Designing an antibody against a Spiroplasma sugar-phosphate isomerase

How does an antibody grip a surface crowded with charge? This site on a Spiroplasma RpiB/LacA/LacB family sugar-phosphate isomerase spans a helix, strands and loops, mixing acidic and basic side chains with small hydrophobic patches. A binder must compensate for the water it displaces from the polar groups. Every structure here is modelled, and every effect on binding comes from calculation rather than experiment.

Target: MNKKVIAIANDHSASEFRKPIIEYLEQAGYEVLDLGTKDSKPVDYPDFGVKIAKAIVAQKAELGIAICGTGIGISIAANRFHGVRCALVYEEETTRLARQHNNANVIALGARIISSYKAVELVKIFLDTPISSETRHQNRIKKLD

Starting antibody Fv: VH: QVQLVQSGAEVKKPGSSVKVSCKASGGARQVLSYSWVRQAPGQGLEWMGWISTSIDKTNYAQKFQGRVIITADESSNTAYMELNSLKSEDTAVYYCAKLRMRYTEEDLPILTMFLEIWGQGTMVTVSS VL: DIVLTQTPLSLPVSLGDQASISCRSSQSLVNSEGDNLLHWYLQKPGQSPKLLIYKASNRYSGVPDRFSGSGSGTDFTLKISRVEAEDLGVYFCSQTLNSDAITFGAGTKLELK

Backbone model:
């Protein structure tokens, strides 16, 4: 049985942005592994990409949410790890497909790019969308690893 | 929705032990953390302890330390509370509850915690 | 241990009344992020407790909006804007700031006059 722990990691750009996401995770019944920084003191986003990637690889969390200013840097850092499939997402359809077709186990969000309200909607889609069992998608996922 | 179904009522002699089960079912997500709370007849609520499989930690109220054993079996989605050396004042309804928490990785300090969903309760009567 | 003092212990009401229940903590319940780790439960006669409000003011899923929680630090209030028959029972506050010694208030019985 996979644990239903959700990891969240962020740099300083998301110290306020993360709050509605955490509230959603708590209200939806998840246990949360909080790997992010809580204040605005400058930190290096690659460190947090590494933290969330390690949590996923070690199976300390099933899925992860990574946040920096654009989401791009933290996504690049997380994707350095085998077994991590971090999708940079900005809107509903690509978030759903990242989970459903690509078996993304982390999404990356841009705190300066989307609203925290939109971010909560994308997190909900990511967590609620089942992965596809179709053979063609499973074969393509293997190639991403 | 997650439901917690507890084992049935028990009548015990002083000095014996009781083990109450709490099976989680009906949810898409596995329950990782449980708390136990008891309520003596006509009285308020008394916390006994909690277990979290997500952080591999068990914690007991000081009053029950040494008499209570709380365990969880992830494969059966079931938590257990065993109370030893029973006395008449242990007569109570025993509740399990799904525990929600947010924690950090460093020393696993708990940032938020609350008892979300409660089982139906198990009456344990201790009488000679 | 953190002591929670509820007042009143008994609150007689008529249906349709506003009800207000206080919970006072012996110490601040604010965590490092500014969250108040004070929660409210309702135990209806013959039933297990049910969560109403978590972290002082957050209404749990399925809880009617006539229930509201407020307060911070040491002083907390649960309000019911219009009491209905299904709201009768015992209300408990609980704190989890000290996860090693979770405590409850003694309860407030909401009952008909």
């Amino acid at each position: 049985m996979n644990k239903k722990v959700i990891a969240i990691a962020n740099d300083h750009s998301a110290s306020e942005f993360r709050k509605p996401i955490i509230e959603y995770l708590e209200q939806a019944g998840y246990e949360v592994l909080d790997l992010g920084t809580k204040d605005s003191k400058p930190v290096d986003y690659p460190d947090f990409g590494v933290k969330i990637a390690k949590a996923i690889v070690a199976q300390k969390a099933e899925l992860g949410i990574a946040i920096c200013g654009t989401g791009i840097g933290i996504s690049i850092a997380a994707n350095r790890f085998h077994g991590v499939r971090c999708a940079l997402v900005y809107e509903e359809e690509t978030t759903r497909l990242a989970r459903q077709h690509n078996n993304a186990n982390v999404i990356a969000l841009g705190a300066r790019i989307i609203s925290s309200y939109k971010a909560v909607e994308l997190v909900k889609i990511f967590l609620d969308t089942p992965i596809s069992s179709e053979t063609r998608h499973q074969n393509r996922i293997k190639k991403l690893d | 929705q997650v439901q917690l179904v507890q084992s049935g009522a028990e009548v015990k002699k002083p000095g014996s032990s009781v083990k109450v089960s709490c099976k989680a079912s009906g949810g898409a997500r596995q329950v990782l953390s449980y708390s136990w709370v008891r309520q003596a007849p006509g009285q308020g609520l008394e916390w006994m302890g909690w277990i979290s499989t997500s952080i591999d930690k068990t914690n007991y109220a000081q009053k029950f330390q040494g008499r209570v054993i709380i365990t969880a079996d992830e494969s059966s989605n079931t938590a257990y509370m065993e109370l030893n050396s029973l006395k008449s004042e242990d007569t109570a309804v025993y509740y399990c509850a799904k525990l929600r928490m947010r924690y950090t990785e460093e020393d696993l300090p708990i940032l938020t915690m609350f008892l979300e969903i409660w089982g139906q309760g198990t009456m344990v009567t201790v009488s000679s | 241990d953190i002591v929670l003092t509820q007042t009143p212990l008994s609150l007689p009401v008529s249906l349709g009344d506003q009800a207000s229940i206080s919970c006072r903590s012996s110490q601040s319940l604010v965590n490092s992020e500014g969250d108040n780790l004070l929660h409210w439960y309702l135990q209806k006669p013959g039933q297990s407790p049910k969560l109403l409000i978590y972290k002082a003011s957050n209404r749990y899923s399925g809880v009617p909006d006539r229930f509201s929680g407020s307060g911070s630090g040491t002083d907390f209030t649960l309000k019911i804007s219009r009491v209905e028959a299904e709201d009768l029972g015992v209300y408990f506050c609980s704190q989890t700031l000290n996860s090693d010694a979770i405590t409850f208030g003694a309860g407030t019985k909401l009952e008909l006059k």

Numbering is sequential along each chain. Antibody residues are marked heavy or light, and each variant is built from and compared with the incumbent, the best design so far.

1. What does heavy R29K + T112R do? Heavy Arg29 hydrogen-bonds to the backbone of target Ala28 and rests against it and Tyr30, while heavy Thr112 hydrogen-bonds to target Glu26. Predicted binding is much weaker. The variant has no reliable pose, so contacts cannot explain the loss, though a long arginine may not fit where a small threonine sits.

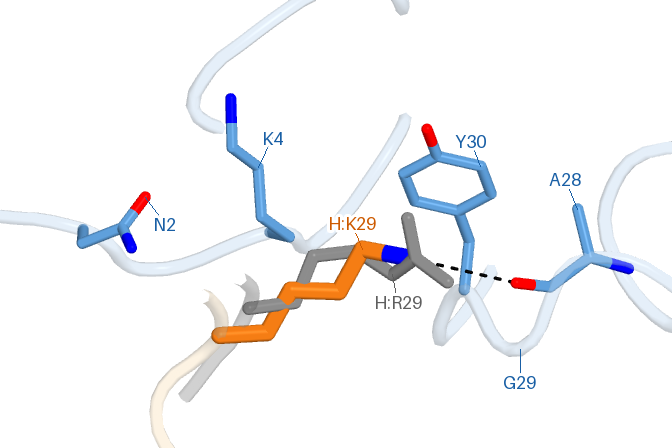
Heavy R29K near target Ala28 and Tyr30, with the old side chain gray, the new one orange and target residues blue. The close-ups each come from a single predicted structure, whose polar contacts are dashed; the text goes by what most predictions agree on, which may be fewer bonds.

2. How does heavy Q30S + R100W fare? Heavy Gln30 grazes target Asn2 and Lys4; heavy Arg100 lies against target Glu26, Gln27 and Gly29, bonding to the Glu26 backbone. Predicted affinity rises, and this becomes the incumbent. Heavy Ser30 makes no steady contact, while heavy Trp100 covers target Glu26, Gly29 and Tyr30 and hydrogen-bonds to the Tyr30 backbone. Target Glu26 loses its bonds to heavy Arg102 and Thr112 but gains light Tyr54, so the benefit may reflect a wider rearrangement.

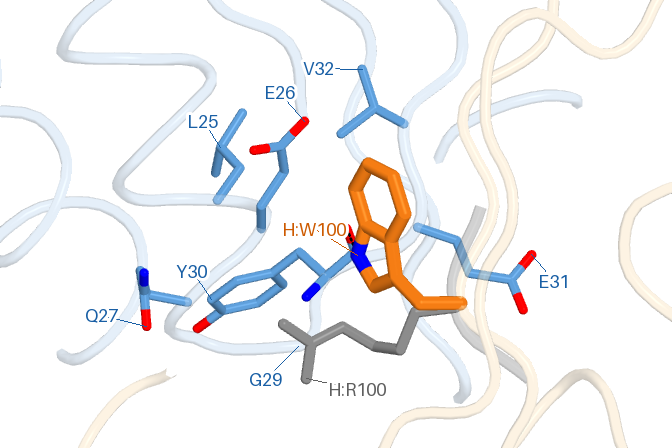
Heavy R100W beside target Glu26, Gly29 and Tyr30.

3. What follows from heavy A28V + S33A + K98Y + R102G? Heavy Ala28 has no steady contact, Ser33 hydrogen-bonds to target Glu31, and heavy Lys98 to the target Gly29 backbone. Heavy Arg102 lies on target Ile22 and Val32 and forms a salt bridge with Asp34. The variant badly underperforms in silico. No dependable pose emerges; removing several polar anchors together is a plausible cause.

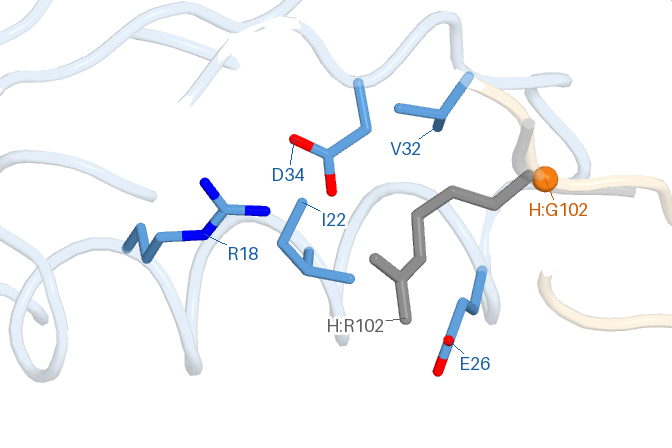
Heavy R102G, overlaid on the incumbent's pose, near target Ile22, Val32 and Asp34.

4. What about heavy R29Y + S54G + Y103W + light E33Q? Heavy Arg29 hydrogen-bonds to target Ala28 and Tyr30, and heavy Ser54 to target Glu31. Heavy Tyr103 pairs its backbone with target Val32 and Asp34 and contacts Val5 and Leu33; light Glu33 touches target Lys38. The variant is predicted to bind worse. Heavy Trp103 keeps the pairing and light Gln33 still meets target Lys38, but heavy Tyr29 only packs and Gly54 loses contact. The missing hydrogen bonds may outweigh the added aromatic surface.

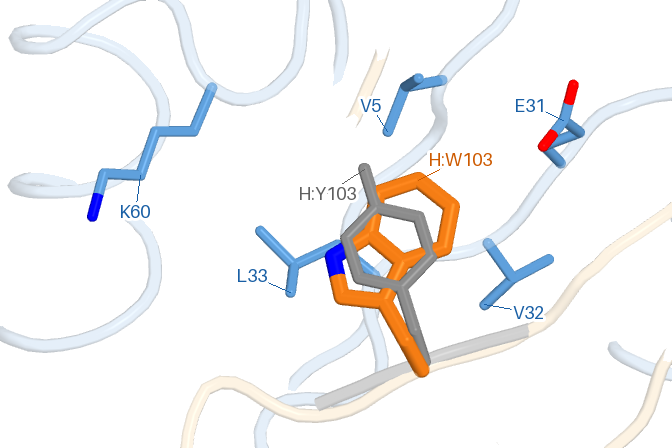
Heavy Y103W among target Val5, Glu31, Val32 and Leu33.

5. Where does heavy L111F + light E33T lead? Heavy Leu111 rests on target Asp34, and light Glu33 lies near that same acid while touching target Lys38. Predicted affinity falls. Both new residues touch target Lys38, but heavy Tyr103 loses its packing on target Val32 and heavy Glu105 leaves target Leu35. The larger ring may nudge the heavy CDR3 loop off the strand.

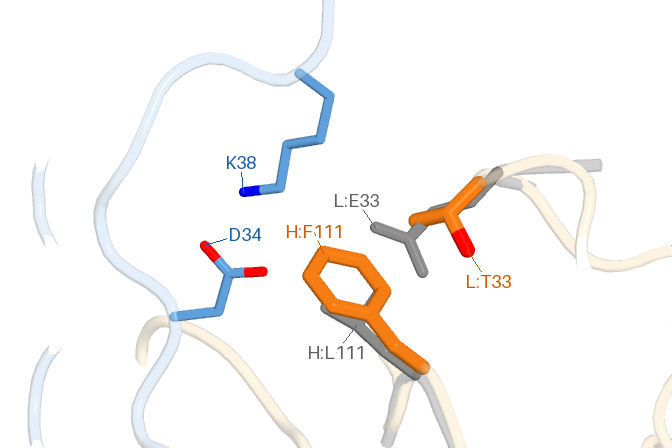
Heavy L111F + light E33T beside target Asp34 and Lys38.

6. How does heavy T53E + R102M + Y103V + L111R compare? Heavy Thr53 brushes target Lys3, while heavy Arg102, Tyr103 and Leu111 all meet target Asp34, through charge, backbone and packing respectively. Predicted binding is far weaker. With no trustworthy pose the cause is uncertain, but methionine cannot form the salt bridge and valine offers less surface than tyrosine.

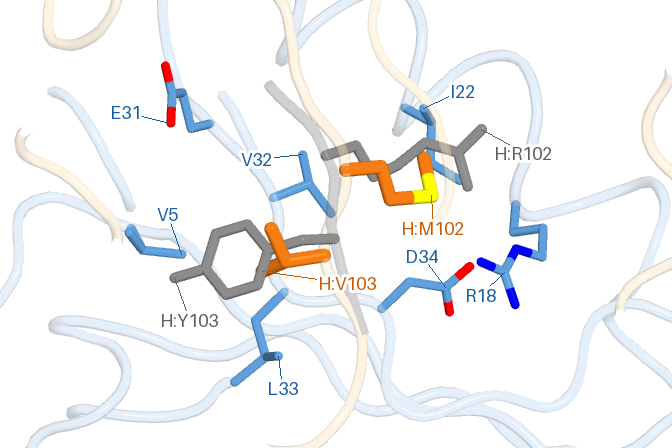
Heavy Y103V + R102M near target Ile22, Val32, Leu33 and Asp34.

7. What comes of heavy A28T + W100H? Heavy Ala28 makes no lasting contact, and heavy Trp100 covers target Glu26, Gly29 and Tyr30. Predicted affinity rises sharply, giving a new incumbent. Heavy Thr28 also stays clear of the target. Heavy His100 retains the Glu26 contact and the bond to the Tyr30 backbone, and heavy Ser33 gains a backbone hydrogen bond to target Glu31. A smaller polar ring may seat better here, although neither mutation is tested alone.

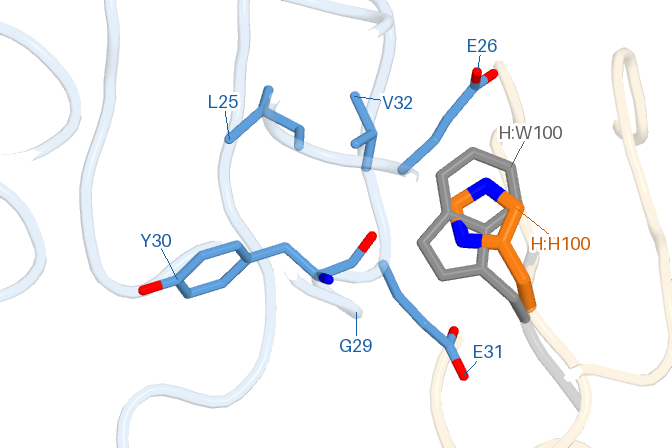
Heavy W100H beside target Glu26 and Tyr30.

8. What happens with heavy R29V + L32W + R102Y + light E33S? Heavy Arg29 contacts target Lys4 and Tyr30, and heavy Leu32 target Lys4 and Glu31. Heavy Arg102 pairs with target Asp34, with light Glu33 nearby. The variant is predicted to bind much worse. Its placement is unresolved, but tyrosine cannot supply arginine's charge, and tryptophan may crowd the leucine's niche.

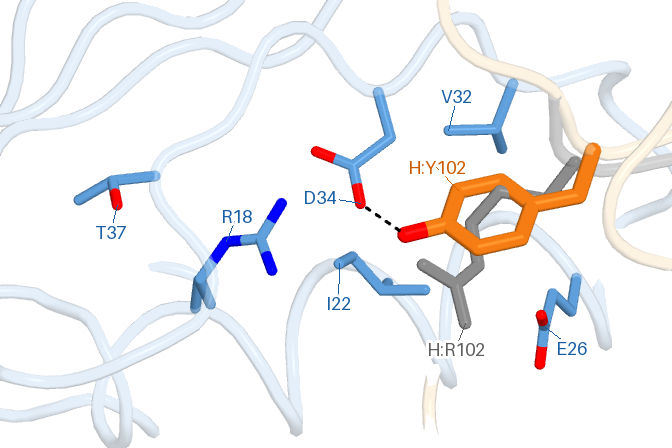
Heavy R102Y near target Ile22, Val32 and Asp34.

9. What does heavy F114Y + E116P bring? Both original residues skim target Glu26, and heavy Glu116 also skims target Gly29. Predicted affinity falls steeply. Heavy Tyr114 gains a hydrogen bond to the target Glu26 backbone, heavy Pro116 has no steady contact, and light Tyr54 shifts from target Glu26 to Glu23. These changes hardly explain so large a drop; proline may distort the base of heavy CDR3.

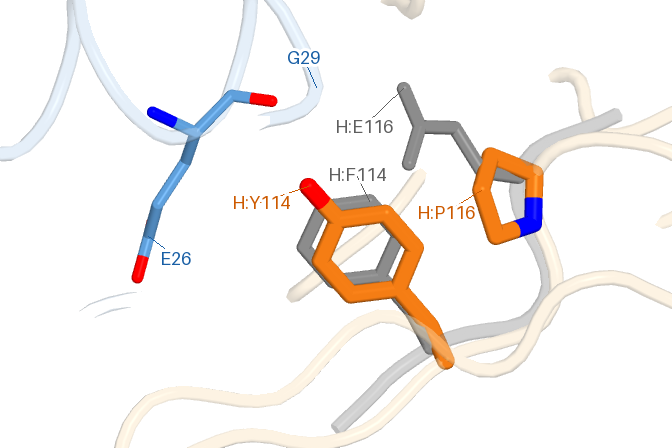
Heavy F114Y + E116P near target Glu26 and Gly29.

10. How does heavy T28I + H100N + light E33D + Y60P perform? Heavy Thr28 has no steady contact, and heavy His100 meets target Glu26 and the Tyr30 backbone. Light Glu33 sits near target Asp34, and light Tyr60 grazes target Glu26 and Gln27. The variant outperforms the incumbent in silico and replaces it. Heavy Asn100 bonds to the target Glu26 backbone, heavy Thr112 regains its Glu26 bond, and light Asp33 forms a salt bridge with target Lys38. Heavy Ile28 and light Pro60 offer little or no contact, so the new polar pairings are the likelier explanation.

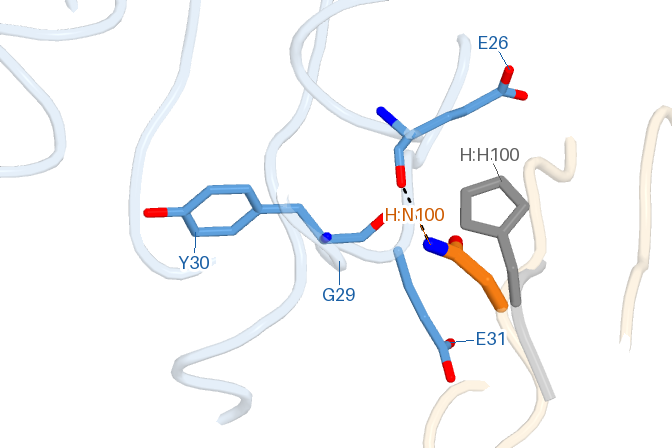
Heavy H100N beside target Glu26, Gly29 and Tyr30.

11. What results from heavy T112K + light D33W + K55H + N58R? Heavy Thr112 and light Lys55 hold target Glu26, light Asp33 pairs with target Lys38, and light Asn58 brushes target Glu23. Predicted binding is much weaker. Light Arg58 gains a salt bridge to target Glu23, but light Trp33 merely packs, and heavy Lys112 and light His55 scarcely reach target Glu26. The new pairing apparently cannot repay those lost.

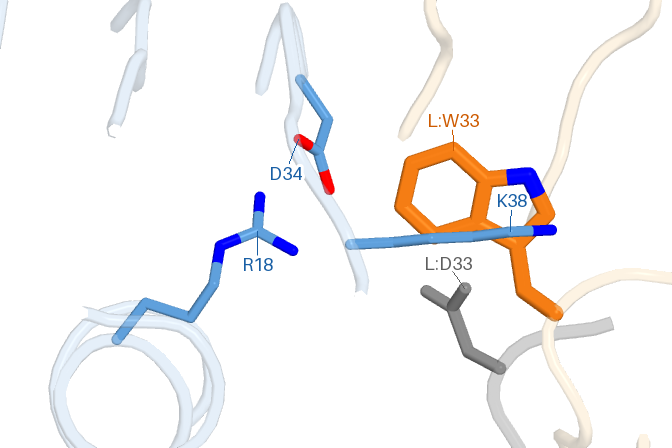
Light D33W beside target Asp34 and Lys38.

12. And heavy S30Q + K98Q + R102N + light N58H? Heavy Ser30 and light Asn58 are marginal contacts for target Lys4 and Glu23 respectively. Heavy Lys98 bonds to the target Gly29 backbone, and heavy Arg102 now bridges target Glu26 and Asp34. The variant underperforms by a wide margin in silico. No convincing pose appears; neutral amides probably substitute poorly for positive charges beside these acids.

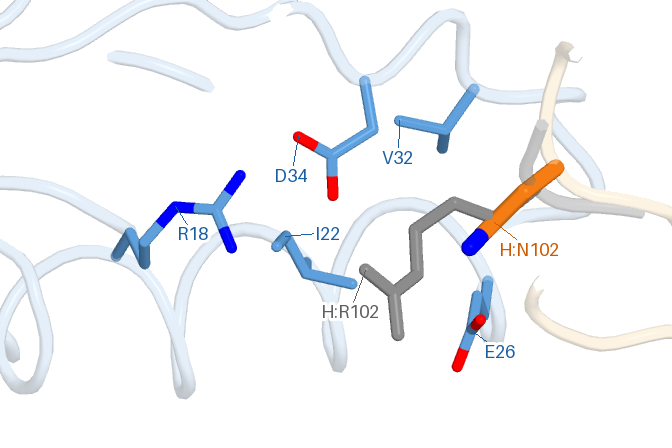
Heavy R102N, overlaid on the incumbent's pose, near target Glu26 and Asp34.

13. What is the effect of heavy S33T + Y103H? Heavy Ser33 hydrogen-bonds to target Glu31, and heavy Tyr103 pairs with the target strand while covering Val32 and Leu33. The variant is predicted to bind worse. Heavy Thr33 keeps its bond and His103 the backbone pairing, but packing on target Val32 gives way to a hydrogen bond, and heavy Glu105 loses a salt bridge to target Lys60. Histidine may cover this hydrophobic patch less well.

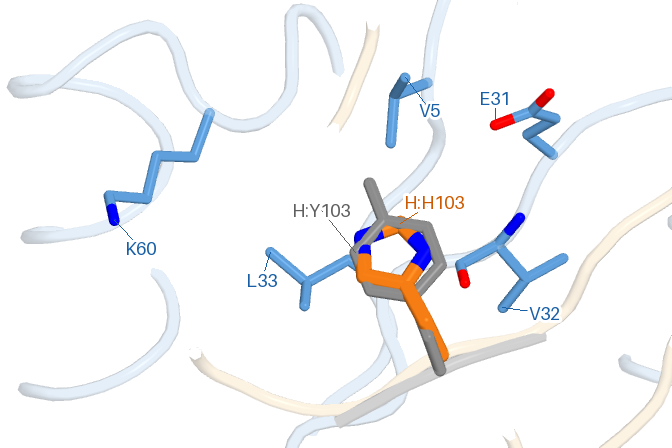
Heavy Y103H beside target Val32, Leu33 and Lys60.

14. How does heavy S54D + M101I turn out? Heavy Ser54 hydrogen-bonds to target Glu31, and heavy Met101 rests on that glutamate while pairing with the target Val32 backbone. Predicted affinity falls. Heavy Ile101 preserves those contacts, but heavy Asp54, although touching target Val5, puts negative charge beside Glu31. Repulsion is a likely cost, and light Asp33 also loses its salt bridge.

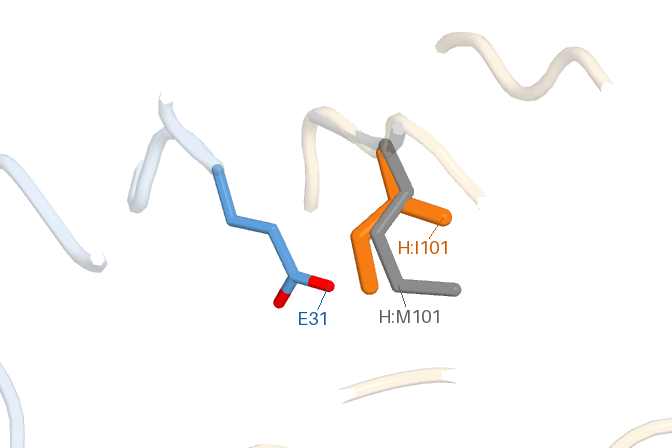
Heavy M101I against target Glu31.

15. What does light N58Y + S61Y do? Light Asn58 and Ser61 only brush target Glu23 and Gln27, respectively. Predicted binding is essentially unchanged, and the incumbent stays. Each tyrosine settles against the same target residue, suggesting that extra contact with these exposed polar side chains adds little.

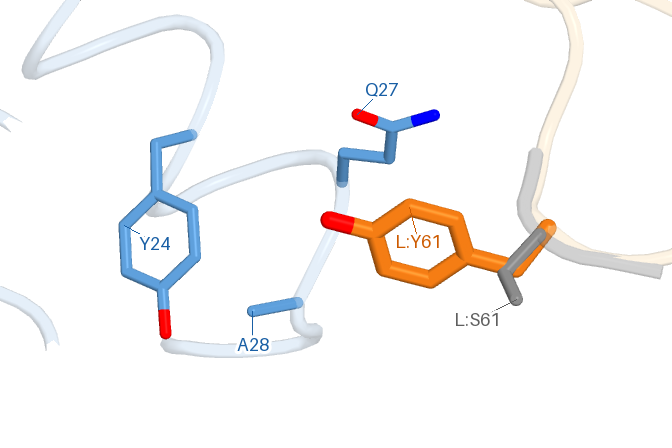
Light S61Y near target Tyr24, Gln27 and Ala28.

The best design is variant 10, predicted to bind far better than the start, with a confidently modelled interface. It carries heavy A28I + Q30S + R100N + light E33D + Y60P.

Final design: VH: QVQLVQSGAEVKKPGSSVKVSCKASGGIRSVLSYSWVRQAPGQGLEWMGWISTSIDKTNYAQKFQGRVIITADESSNTAYMELNSLKSEDTAVYYCAKLNMRYTEEDLPILTMFLEIWGQGTMVTVSS VL: DIVLTQTPLSLPVSLGDQASISCRSSQSLVNSDGDNLLHWYLQKPGQSPKLLIYKASNRPSGVPDRFSGSGSGTDFTLKISRVEAEDLGVYFCSQTLNSDAITFGAGTKLELK

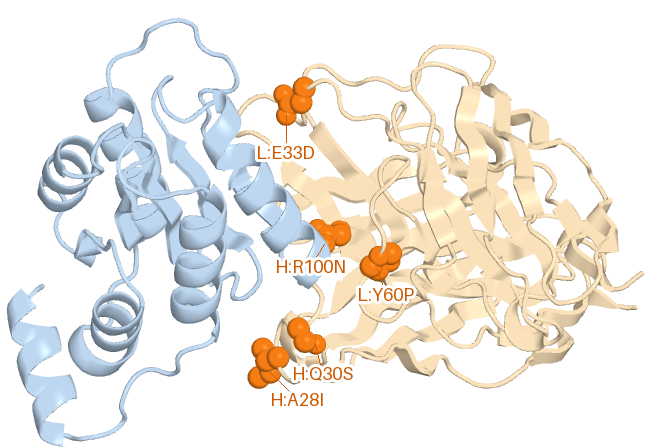
The final complex, with the target pale blue, the binder pale orange and side chains that differ from the start as orange spheres.

What does this target want? The predictions favor a heavy CDR3 that pairs its backbone with target Val32 and Asp34 through Met101 and Tyr103, with the tyrosine covering Val32 and Leu33. They favor heavy Arg102 between target Glu26 and Asp34; every variant replacing it loses a reliable pose, though always alongside other mutations. Target Glu26 is also served by heavy Thr112 and light Lys55, and its backbone by a compact polar residue at heavy 100. Small hydroxyl side chains at heavy 33 and 54 suit target Glu31, while light Asp33 and heavy Glu105 complement target Lys38 and Lys60.

The predictions argue against an acid beside target Glu31, long basic residues at heavy 112, proline at the base of heavy CDR3, and trading polar pairings for bulk. Because mutations always come in groups, each of these preferences remains an inference.